Biochemist: One arginine stands out on this target, a shikimate kinase from unclassified Acidobacteriota: it meets both acidic and aromatic side chains of the starting 64-residue minibinder.

The target sequence is MTDEIVLPHSVRKAHSAMAVALVGFMGAGKTTVGEALALQLGWRFTDLDKLIETREGRSIEQIFQESGEAFFRRVEHALLRDSLEALSDPTVLALGGGAFAQAANCELLASANVPVVFLDAPVEELFRRCEQPGVVRPLRRSLDEFRELYNYRRPSYRKAQLQIATGNKEISSIGEEIIFGLGLIPASGAE

The starting binder is MKSFKFSFSEPGFSASFSASNKYDAIEAFFIMAFALLNSGNEKAEEIFDKEYEKFKKFLKENFQ

Computed backbone of the complex, before any changes:
Amino acid sequence: MTDEIVLPHSVRKAHSAMAVALVGFMGAGKTTVGEALALQLGWRFTDLDKLIETREGRSIEQIFQESGEAFFRRVEHALLRDSLEALSDPTVLALGGGAFAQAANCELLASANVPVVFLDAPVEELFRRCEQPGVVRPLRRSLDEFRELYNYRRPSYRKAQLQIATGNKEISSIGEEIIFGLGLIPASGAE
Amino acid sequence: MKSFKFSFSEPGFSASFSASNKYDAIEAFFIMAFALLNSGNEKAEEIFDKEYEKFKKFLKENFQ
């Protein structure tokens, strides 16, 4: 009788990708989680919004004011494309809140085989994370518009390969969930 | 598609954007509002209150 060898569970999500992208609404913690994840992996960290500001020599607010949203989206798309084409080291890539809602950007990430992680939390918590410490009662009156935009964007975020609820979790635990969920291999994997 | 301009015009903070749909307008408003609230301007809450009431009317008049 020939016994079938039961192979060890392969890391079926073991990934040779040169990047992982973090998406989510305003306040989702993409930068904080992204920096921690990059450190855990020994990878680089890039924040696309910061890259846009550096390339333009202007803040996001100034770009919207001086050149408009359509221009911002064109620069966003171009810099995402250039970043993916120029990858030389594994990179954690944090995208701005509206970036993954753009079909062209979704197509770029898919074509580059970049896995996408949606970082989520209850919308009221996302809103509080965007506030300064202390009481900002007038800002809370705008929660309805914030929620409306969140609900508009969420179907796009749900296209991500992995969805992580970030509430009541340590930053390091979120990073471990991403690594396990995607089968990511640390750059110093000789350990 | 027709676009509409909104301006933060209260003394102490100046910003503006144009948008051709409701959700782009809401996003731009929050980008400007968070910049205002993080600016260190001691009147930021007062400015936000006035601009938000103006913004609600802007949305109703142009996108509903």

How do they fit together?

Structural biologist: That arginine is the target's R141, and it faces the binder's second helix. The binder's first helix makes most of the other contacts, across a largely helical site. Every structure here, and every gain, loss or tie in binding, is computed rather than measured.

Biochemist: The binder's F34, in the first helix, rests against the target's M26, C130 and L139. Judge the F34R design: does binding drop?

Structural biologist: Yes, it is predicted to drop. R34 hydrogen-bonds to the backbone of the target's C130 but loses the ring's packing, and the binder's hydrogen bonds to target Q65 and Q132 disappear. A charged group probably suits this greasy patch poorly. The starting design remains the running best.

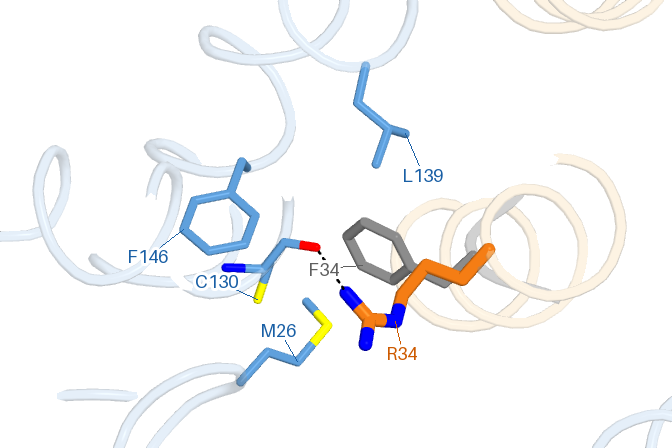
F34R beside target M26, C130, L139 and F146, with the old side chain gray, the new one orange and target residues blue. In every panel, a dashed line is a polar contact in that particular model; a bond that most other predictions lack is treated as absent in the text.

Biochemist: Binder D24 lies against the target's like-charged E69, F30 contacts target M26, S142, E145 and F146, and binder E45 touches target P138. Do D24R, F30H and E45W together do anything to binding?

Structural biologist: Yes, they weaken predicted binding greatly. No reliable docking arrangement emerges, so there are no new contacts to interpret and no single mutation to blame. None is kept.

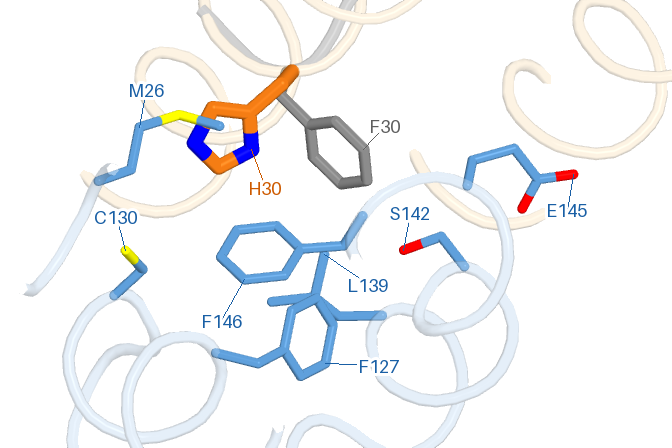
F30H laid onto the earlier design's pose, near target M26, F127, C130, L139, S142, E145 and F146.

Biochemist: The binder's F48, in the second helix, sits on target P138 and L139. Is F48W worth pursuing?

Structural biologist: Yes, it is predicted to bind better and becomes the running best. W48 keeps those contacts, reaches target S142 and hydrogen-bonds to the backbone of P138, although binder I31 loses touch with target I60. Tryptophan's broader ring and its NH donor, which phenylalanine lacks, may explain the gain.

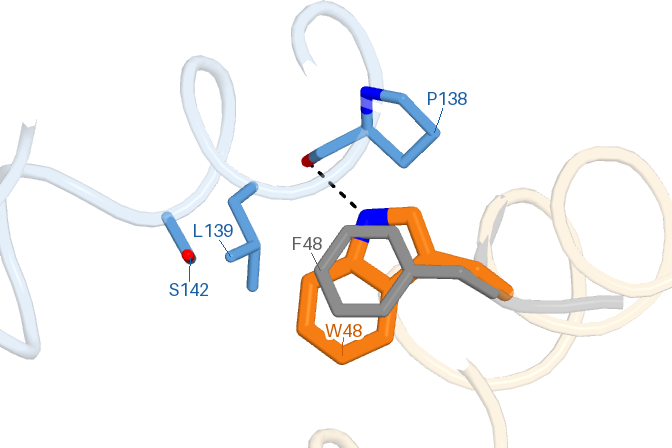
F48W next to target P138, L139 and S142.

Biochemist: Binder N38, in the first helix, hydrogen-bonds to the target's Q132. If the running best acquires N38K, which way does binding move?

Structural biologist: Probably nowhere; the prediction stays about flat. K38 only grazes Q132, and binder F34 loses its contact with target L139. That hydrogen bond seems dispensable, perhaps because water serves the glutamine equally well. The running best keeps N38.

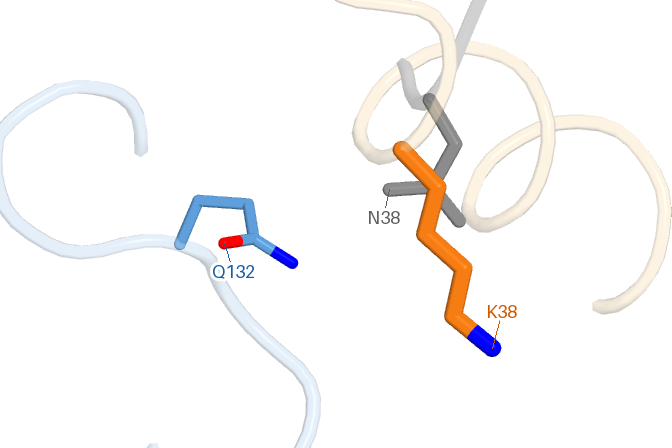
N38K beside target Q132.

Biochemist: Next is F34L, replacing the binder ring that faces target M26, C130 and L139. If I skip it, do I miss a better binder?

Structural biologist: No, expected binding declines, so F34 stays. Leucine hardly reaches C130 and L139 and no longer contacts M26. Taken with the arginine result, this suggests the patch needs a broad nonpolar ring, and that hydrophobicity alone is insufficient.

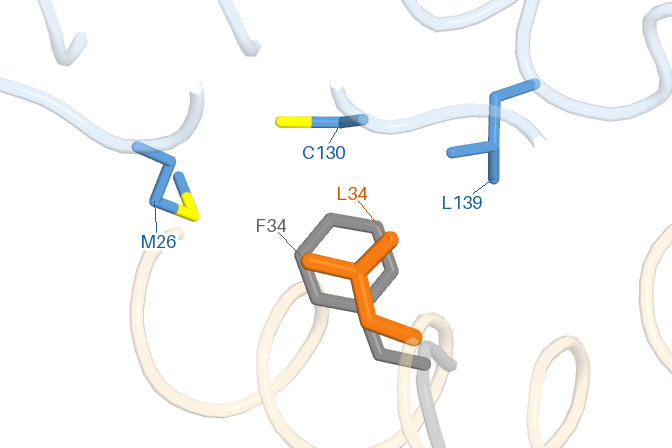
F34L among target M26, C130 and L139.

Biochemist: Binder M32, also in the first helix, lies along target E61 and Q65. Take M32F: does binding fall?

Structural biologist: No, it holds roughly steady in the prediction. F32 retains both neighbors and adds target F64, but an extra contact need not bring extra affinity. This partly polar surface may offer a phenyl ring little reward. M32 stays.

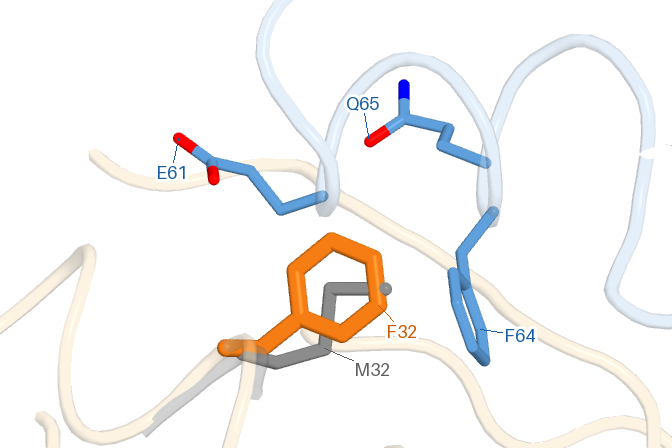
M32F alongside target E61, F64 and Q65.

Biochemist: Now M32H, N38K and E51F together. Binder M32 touches target E61 and Q65, N38 bonds to target Q132, and E51, in the binder's second helix, has no consistent partner. Does binding change at all?

Structural biologist: Yes, computed binding strengthens, and the new running best carries all three. H32 still lies on E61 and Q65, K38 just brushes Q132, and F51 makes no lasting target contact. Binder I31 regains target I60. Histidine may suit its polar neighbors, but the contacts don't clearly explain the gain. N38K was neutral alone, and neither of the others is isolated, so credit stays with the combination.

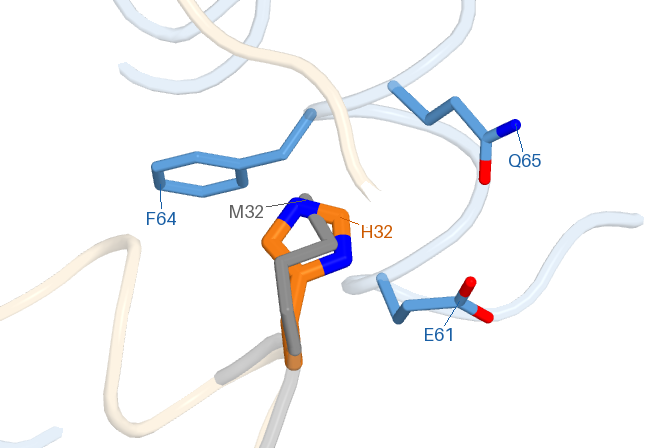
M32H alongside target E61, F64 and Q65.

Biochemist: Binder W48 now rests on target P138, L139 and S142. Is W48F, which restores the original residue, worth pursuing?

Structural biologist: Yes, it is predicted to bind better, and it becomes the running best. F48 covers P138 and L139 and gives up S142. Tryptophan was favored earlier, but in this background it already lacks its hydrogen bond to the P138 backbone, so its bulk may no longer pay. The contacts don't settle the cause, but a residue's value can evidently depend on the surrounding sequence.

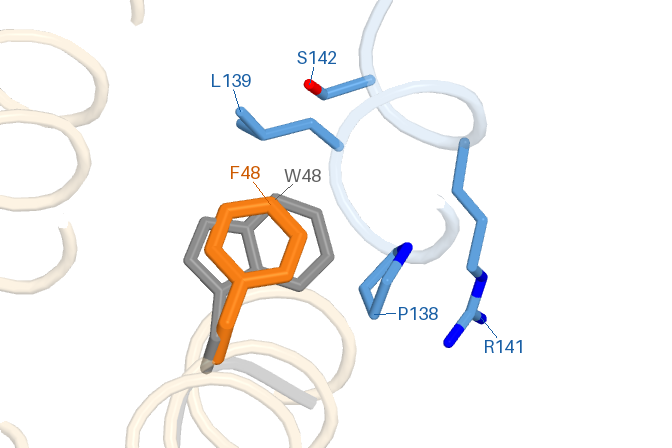
W48F near target P138, L139, R141 and S142.

Biochemist: Binder I31, in the first helix, nestles against target I60, E61 and F64. Suppose the running best acquires I31N: where does binding go?

Structural biologist: Downward, by the prediction. N31 loses I60 and makes only glancing contact with E61 and F64. A polar amide is probably a poor substitute for branched hydrocarbon beside an isoleucine and a phenylalanine. I31 is retained.

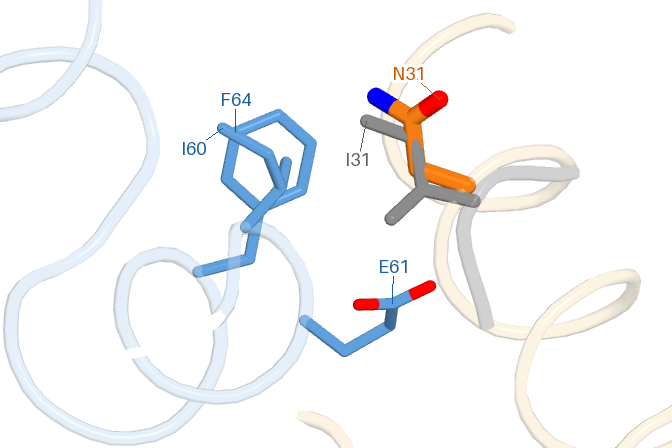
I31N facing target I60, E61 and F64.

Biochemist: Binder Y23 lies across target E148, L149 and Y152, H32 meets target E61 and Q65, and F48 covers target P138 and L139. Would passing over Y23D with H32T and F48H cost me a better binder?

Structural biologist: No, predicted binding falls sharply, and the design has no trustworthy pose. D23 would replace a ring with negative charge near the target's E148, and H48 would bring polarity to a nonpolar spot. Either could hurt, but their effects can't be separated from that of H32T. The running best stands.

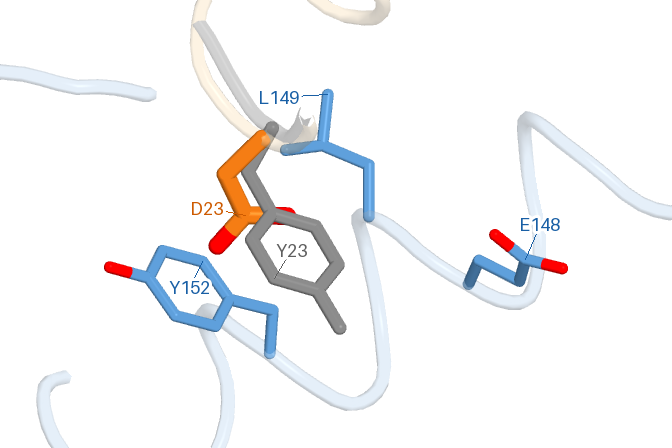
Y23D laid onto the earlier design's pose, beside target E148, L149 and Y152.

Biochemist: Consider F30H by itself, where the binder's first helix meets target M26, S142, E145 and F146. Does binding drop?

Structural biologist: Yes, modelled binding drops, so F30 stays. H30 still contacts M26, E145 and F146 and even hydrogen-bonds to S142, while binder S14 loses a hydrogen bond to target Q65. The new bond probably doesn't repay placing a smaller, more polar ring against methionine and phenylalanine.

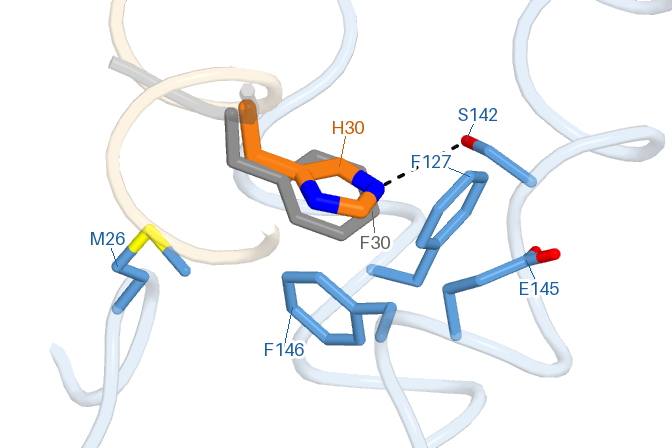
F30H among target M26, F127, S142, E145 and F146.

Biochemist: Binder E27, in the first helix, forms salt bridges with target R73 and R153. Does E27R do anything to binding?

Structural biologist: Yes, it weakens predicted binding dramatically. The binder adopts a different pose, with R27 against target I185, P186 and S188, near the chain's end, and hydrogen-bonded to the P186 backbone. Reversing the charge probably turns attraction to those arginines into repulsion, disfavoring the original arrangement. E27 stays.

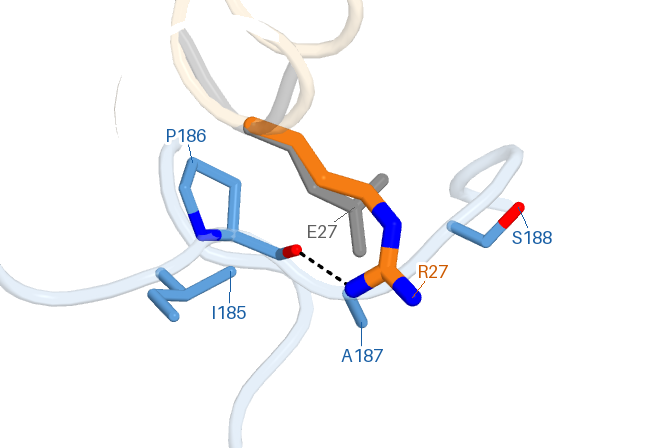
E27R with the old binder laid onto the new pose, near target I185, P186, A187 and S188.

Biochemist: In the binder's first helix, K22 pairs with target E148, I26 rests on target E145 and L149, and F29 skims target S142. Is the design with K22N, I26L and F29T worth pursuing?

Structural biologist: No, it is predicted to bind far worse and is set aside. N22 loses the salt bridge and scarcely meets E148, L26 keeps the same partners, and T29 has no steady one. Binder E45 also loses target V135, and Y52 loses its bond to the target's R141 backbone. The missing charge pair may contribute, as may a helix unsettled by asparagine and threonine, but no mutation is isolated.

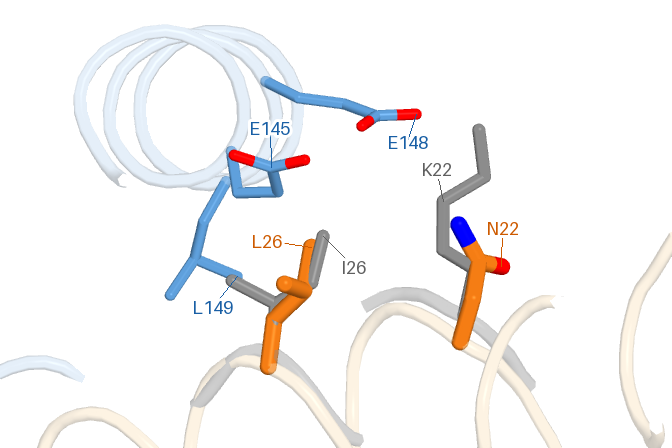
I26L and K22N beside target E145, E148 and L149.

Biochemist: Binder F30 contacts target M26, S142, E145 and F146. In the second helix, Y52 lies on target R141, S142 and E145, hydrogen-bonding to E145 and the R141 backbone, while E53 forms a salt bridge with R141. With F30A, Y52K and E53D, which way does binding move?

Structural biologist: Steeply downward, the prediction says, so none is carried forward. A30 touches only M26 and F146. K52 lies against the like-charged R141 without the tyrosine's hydrogen bonds, and the shorter D53 loses the salt bridge. Lost packing and lost polar pairing probably both matter, though their shares are unknown.

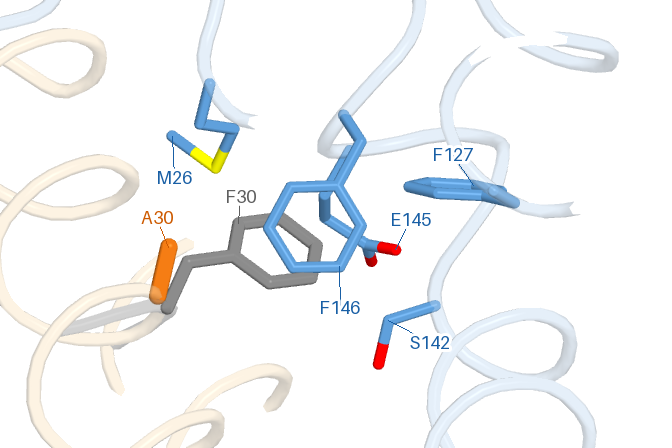
F30A among target M26, F127, S142, E145 and F146.

Biochemist: I31V shortens the binder side chain that meets target I60, E61 and F64. If I leave it out, do I miss a better binder?

Structural biologist: No, it is expected to bind about the same, and I31 stays. V31 keeps all those partners, though binder E45 loses target V135. Given the asparagine result, nonpolar branching seems to matter more here than exact length.

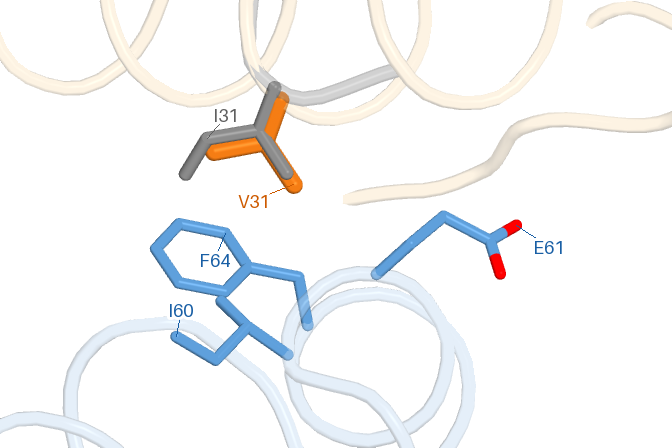
I31V facing target I60, E61 and F64.

Biochemist: Which design is best overall?

Structural biologist: The one carrying M32H, N38K and E51F, with F48 restored. It is predicted to bind far better than the start, with a confidently modelled interface.

Its sequence is MKSFKFSFSEPGFSASFSASNKYDAIEAFFIHAFALLKSGNEKAEEIFDKFYEKFKKFLKENFQ

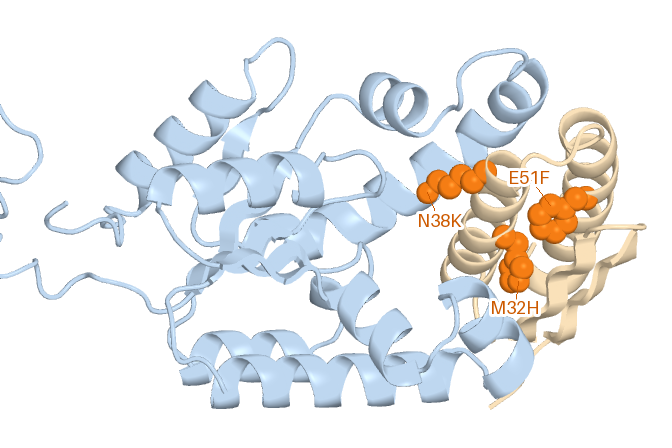
The whole final complex, with the target pale blue, the binder pale orange and side chains that differ from the start as orange spheres.

Biochemist: So what does this target want from a binder?

Structural biologist: The predictions favor a nonpolar center: phenylalanines at binder positions 30 and 34 around the target's M26, isoleucine or valine at 31 against target I60 and F64, and an aromatic at 48 over target P138 and L139, phenylalanine in this background. They strongly favor keeping binder E27 opposite target R73 and R153.

Around that center, the best model pairs binder K22 with target E148, lays Y23 on target L149 and Y152, and surrounds target R141 with D49, Y52 and E53, though none of these is probed individually. Binder positions 32 and 38 look more tolerant. The predictions disfavor reversing the charge at 27, shrinking the ring at 34, and putting polar side chains at 30, 31 or 34, even when they gain a hydrogen bond.